Minibinder edits against an Agaricomycetes methyltransferase domain-containing protein

The target was a methyltransferase domain-containing protein from Agaricomycetes, or possibly one domain of it.

Target sequence: MSGSIDHSSNHPSEVESENTAFNPNDFNPDGEELAFLKSQTGIDNEDALRDHCFKVQASAYEVFPYNCIRRFNFIRLKIARLPAYPHLLELGKERKGAILLDIGCCFGNDVRKAVLDGYPVDNIIASDIQPEFWQLGHEFFRSAQGTFPVPFIPGDAFDQDFLKRSSPVYDTPETPIPDLQALTTLTPLLGHVSAIHASAFFHLFSEEEQYKLAQSLAGLLSPKPGSMIFGAHSGREVPGLRTEFAPKEPGKYMFCHSPESWAELWDGKIFRKNSVKVEVLLISSDRAAKASHVVPQMHWSVTRL

Starting binder sequence: MSYDSEALSKYGKKLFELLDEEDREYPTITITEEEVEEFYKLFKEGDEEKLRSLAKEIVERNVR

Every structure and outcome here came from computational prediction, and none was measured in an assay.

The first variant made K10I and I31N in the starting binder, which served as the initial reference, meaning the best design so far. K10, in the binder's first helix, only grazed target P86. I31, in the binder's strand, rested against target L281 and I283 and shared backbone hydrogen bonds with target L282 and S284. Predicted affinity was far lower, and the edits were dropped. The binder could not be placed with confidence. A polar asparagine between two hydrophobic side chains was a plausible cause, though K10I may have contributed.

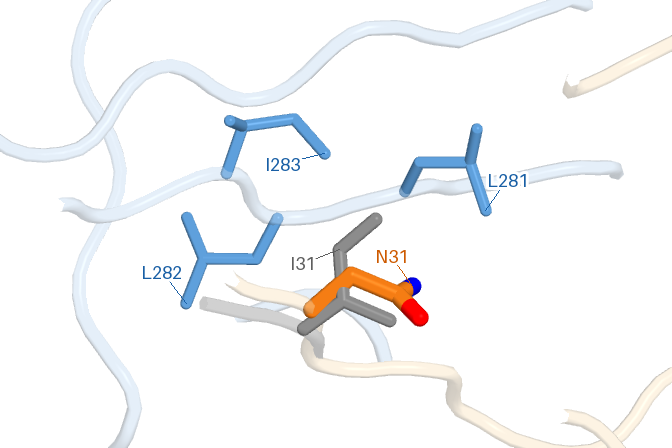
I31N beside target L281, L282 and I283, with the old side chain in gray, the new one in orange and target residues in blue. Here and below, any dashes link polar atoms that lie close in one sampled model; the description keeps to bonds found in a majority of the models.

The next variant paired S5E with T28I. Binder S5, in the first helix, hydrogen-bonded to target E32 and R81 and touched A80, while the binder's strand residue T28 lay against target P259 and V280. The pair underperformed in silico and was set aside. No reliable pose emerged. Glutamate might have been repelled by target E32, but this variant could not separate the two edits.

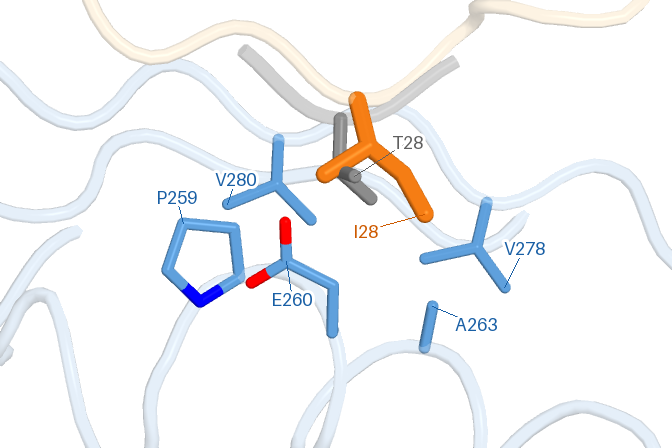
T28I with target P259, E260, A263, V278 and V280.

S5N was then combined with P27V. Along with the serine bonded to target E32 and R81, this replaced a loop proline whose backbone paired with target V280. The combination was predicted to weaken binding, so the reference stayed. The binder took a different pose, with N5 touching target V295 and hydrogen-bonding to its backbone. Binder V27 paired with the backbone of target V280 and L282 and leaned on L281. These contacts apparently did not make up for leaving the original arrangement, and either edit could have caused the shift.

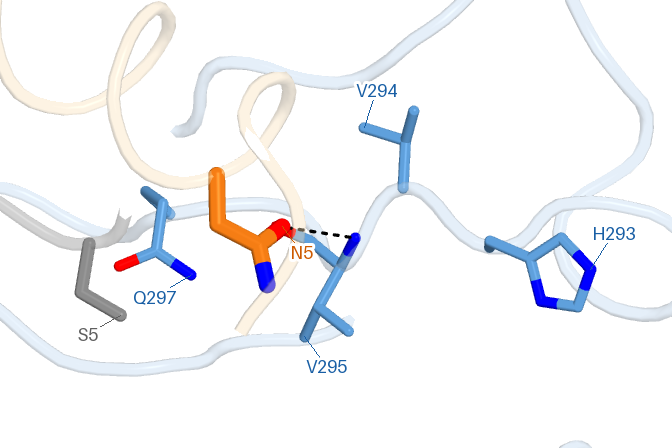
S5N near target H293, V294, V295 and Q297, with the old binder overlaid on the new pose.

D4G, made alone, removed a side chain in the first helix that had only brushed target E32. It was computed to be unfavorable and was not kept. G4 remained in marginal contact with that glutamate, but binder S5 lost its hydrogen bond to target R81. Glycine is flexible and a poor helix former, so it may have loosened the turn that positioned the serine.

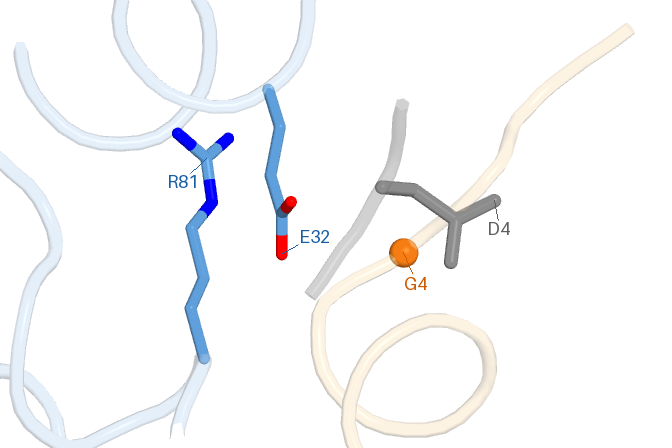
D4G next to target E32 and R81.

K10E and K13Y replaced two lysines of the first helix. K13 had rested on target P86, which K10 scarcely reached. Predicted affinity was lower, and both lysines stayed. E10 was just as peripheral, while Y13 gave up that proline for glancing contact with target P83 and H87. The lost packing could explain the result, as could the change in the helix's charge.

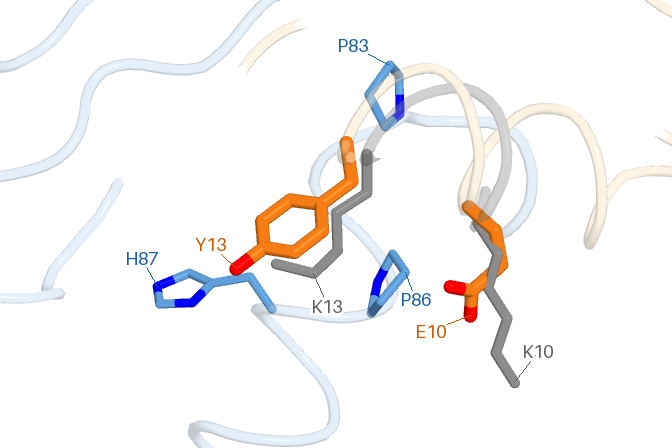
K13Y and K10E with target P83, P86 and H87.

T32I altered a binder strand residue at the fringe of target I283 and S284. Predicted binding was essentially unchanged, and the reference was retained. I32 merely skimmed target S284 and D286, which suggested that the added hydrophobic surface had little to bury itself against.

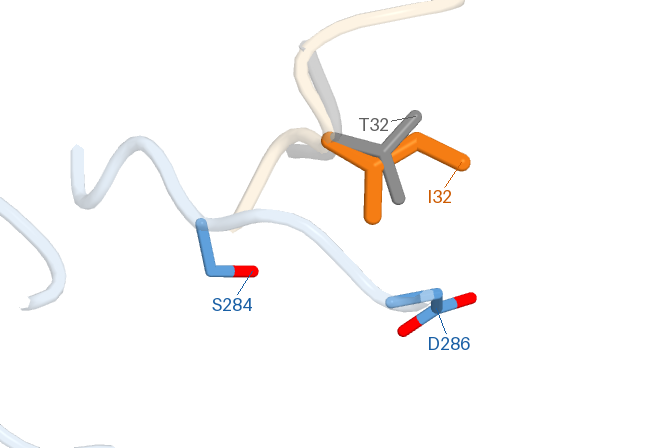
T32I alongside target S284 and D286.

L15M and F16Y changed neighbors in the first helix. L15 had contacted target L281, and F16 had nestled against target P83, E279, V280 and L281. This variant was predicted to diminish binding sharply and was discarded. It gave no trustworthy pose from which to read contacts. The tyrosine hydroxyl may have lacked room or a hydrogen-bond partner, or methionine may have packed less well than leucine.

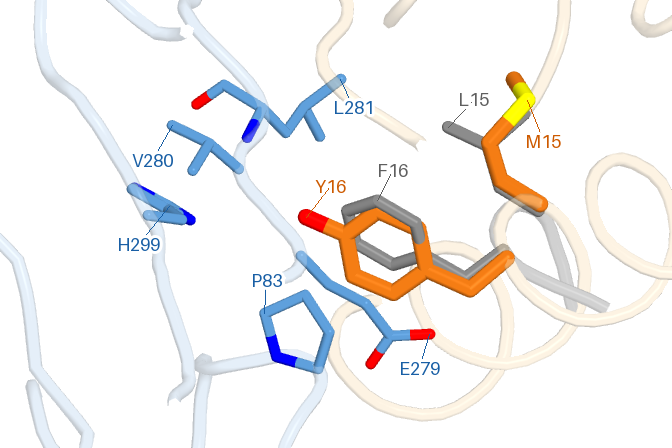
F16Y and L15M among target P83, E279, V280, L281 and H299.

F16M came with E34D, replacing the same phenylalanine and a glutamate in the binder's second helix that sat near the similarly charged target D286. The variant underperformed the reference in silico and went no further. M16 still reached target P83, E279 and L281 but missed V280, and binder S5 lost its hydrogen bond to target R81. Binder D34 and E33 gained salt bridges with target R287, E33 also hydrogen-bonded to target S285, and binder Y26 met target D267. One reading was that these gains could not offset the loss of the broad aromatic ring.

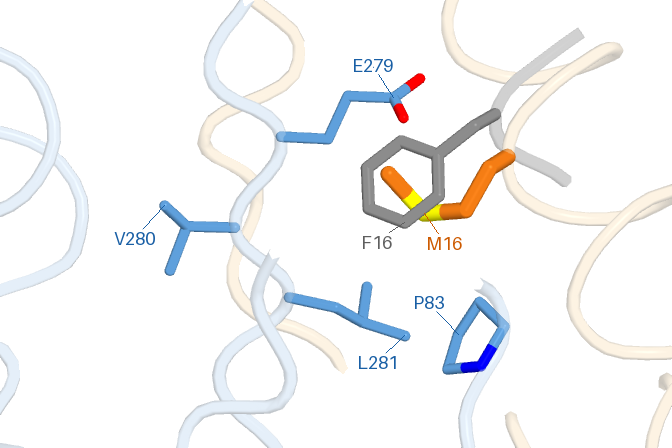
F16M facing target P83, E279, V280 and L281.

I31Y was a lone edit to the binder isoleucine that lay on target L281 and I283, where the binder and target strands paired. It was predicted to weaken binding, and isoleucine was kept. The placement of the binder became uncertain. Tyrosine was probably too bulky or too polar for this spot. Together with the earlier asparagine variant, it pointed to a preference for a compact hydrophobic side chain.

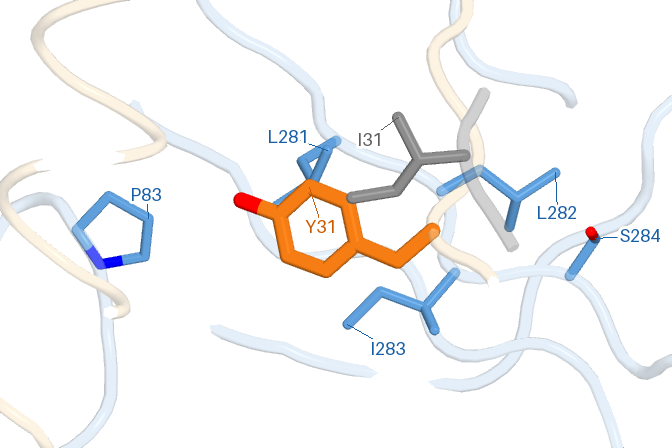
I31Y with target P83, L281, L282, I283 and S284, the variant overlaid on the earlier design's pose.

F16L and T30Q exchanged the ring lying on target P83 and E279 through L281, and a strand threonine touching target E237 and L282. The pair was computed to be unfavorable, leaving the reference in place. Q30 kept the threonine's partners, whereas L16, like methionine before it, fell short of target V280. Binder I31 also lost contact with target L281. Elsewhere, binder E33 hydrogen-bonded to target S285, binder E37 formed a salt bridge with target R287, and binder D20 no longer sat close to target E279. Again, better polar contacts seemed not to compensate for thinner packing, although neither edit was isolated.

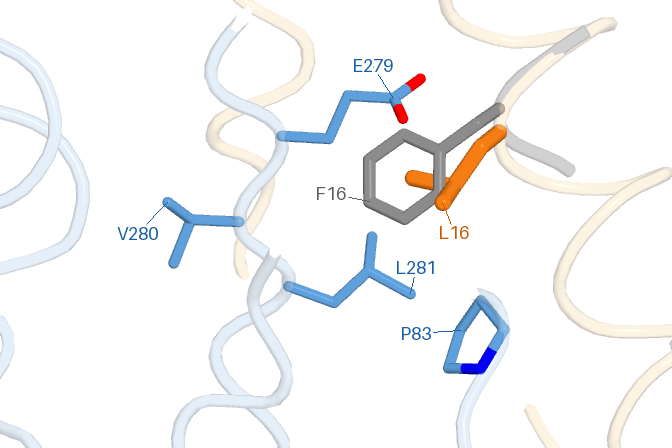
F16L against target P83, E279, V280 and L281.

S5Y was tried with D20K. The serine had bonded to target E32 and R81, and D20, in the binder's loop, had formed a salt bridge with target K277 while lying near the acidic E279. Predicted affinity fell steeply, and neither edit was carried forward. No dependable pose was found. A large ring crowding the serine's polar site was one possible reason, but the charge reversal could not be excluded.

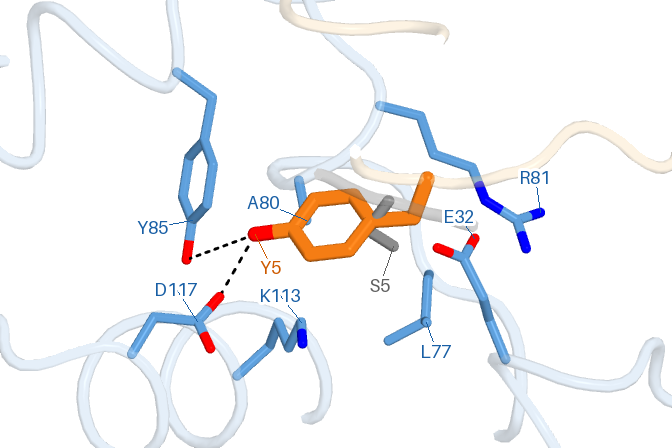
S5Y surrounded by target E32, L77, A80, R81, Y85, K113 and D117.

D20R was tried with T28I. The aspartate had sat near target K277 and E279, and the threonine on target P259 and V280. This variant was predicted to strengthen binding and became the reference. R20 formed a salt bridge with target E279, though it lay near the positive K277, and binder I28 settled against P259 and E260 in a target helix. Either the new charge pairing or the larger hydrophobic side chain could have helped. Since T28I was acceptable here, S5E looked the likelier liability in their earlier pairing.

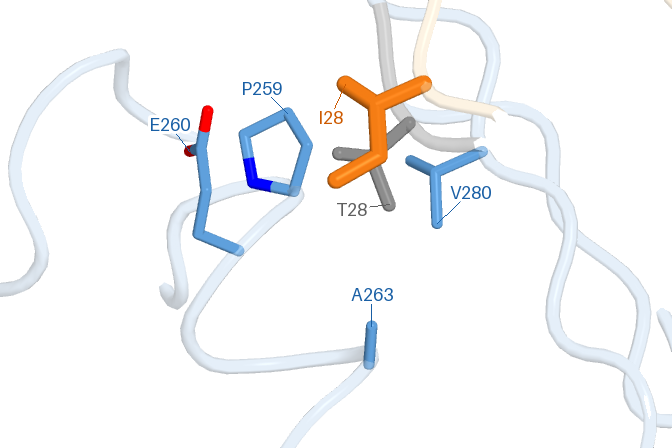
T28I beside target P259, E260, A263 and V280.

On that background, D4R replaced the first-helix aspartate that had hardly reached target E32. It outperformed the reference in silico and was carried forward with D20R and T28I. R4 made a salt bridge with target D30 and lay against target R81 despite their shared charge. Binder Y26 gained contact with target E264, while binder R20 lost both its salt bridge with target E279 and its proximity to K277. Arginine's reach and positive charge probably suited this acidic patch in a way that neither aspartate nor glycine could.

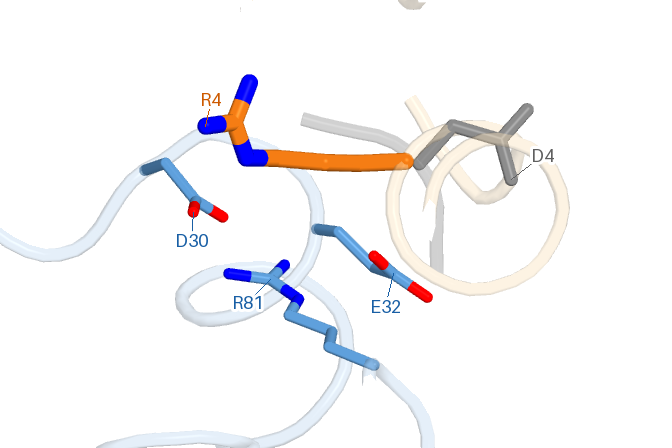
D4R with target D30, E32 and R81.

S5E was then paired with E37R. S5 had hydrogen-bonded to target E32 and R81, whereas E37, in the binder's second helix, had no steady partner. The variant was computed to be strongly unfavorable and was rejected. R37 gained a salt bridge with target D286, but E5 only rested on target R81, without the serine's hydrogen bonds. Binder R4 came away from target R81, and binder Y26 from target E264. Disruption around position 5 was the likelier cause, consistent with every other variant that replaced this serine.

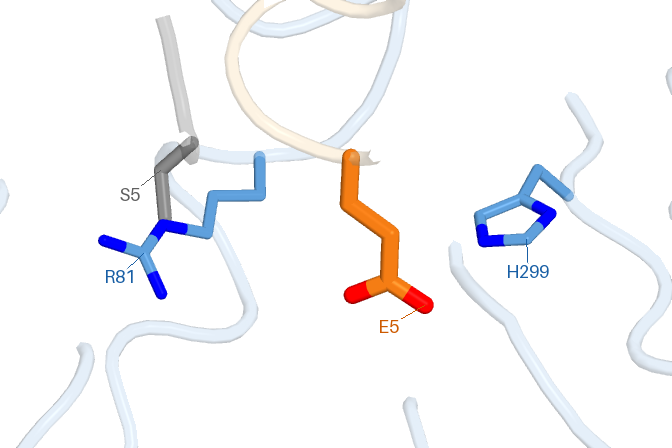
S5E near target R81 and H299, with the old binder overlaid on the new pose.

The best design overall carried D4R, D20R and T28I. Its predicted affinity was far higher than that of the starting binder, and its interface was modelled with confidence.

Final binder sequence: MSYRSEALSKYGKKLFELLREEDREYPIITITEEEVEEFYKLFKEGDEEKLRSLAKEIVERNVR

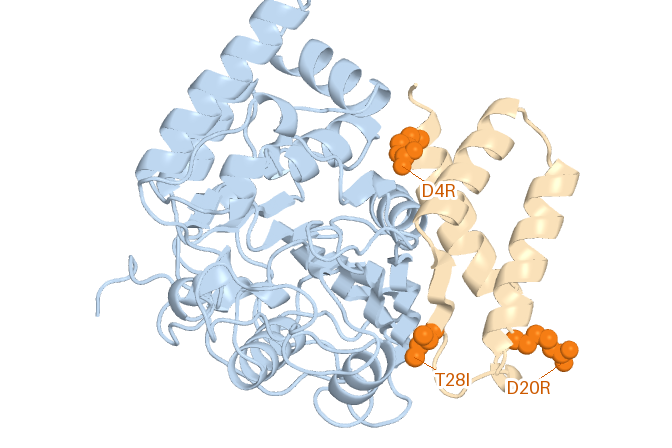
The whole final complex, with the target in pale blue, the binder in pale orange and side chains that differ from the start as orange spheres.

The predictions favored a binder that paired its backbone with the target strand from V280 to S284 and covered target L281 and I283 with branched hydrophobic side chains, supplied by binder I29, I31 and V36. In the binder's first helix they favored phenylalanine at 16, a small hydrogen-bonding serine at 5, and arginine at 4 reaching target D30. Binder R20 and I28 were favored as a pair, though only I28 kept its contacts in the final model. The binder's loop added salt bridges from R24 to target E260 and from E25 to target K273, with Y26 lying on the target's A263 and E264.

The predictions argued directly against glycine at binder position 4 and tyrosine at 31. Paired edits also suggested avoiding asparagine at 31, larger residues at 5, and methionine, leucine or tyrosine at 16. Extra salt bridges from the second helix to target D286 or R287 did not rescue predicted binding when contacts at binder position 5 or 16 were lost.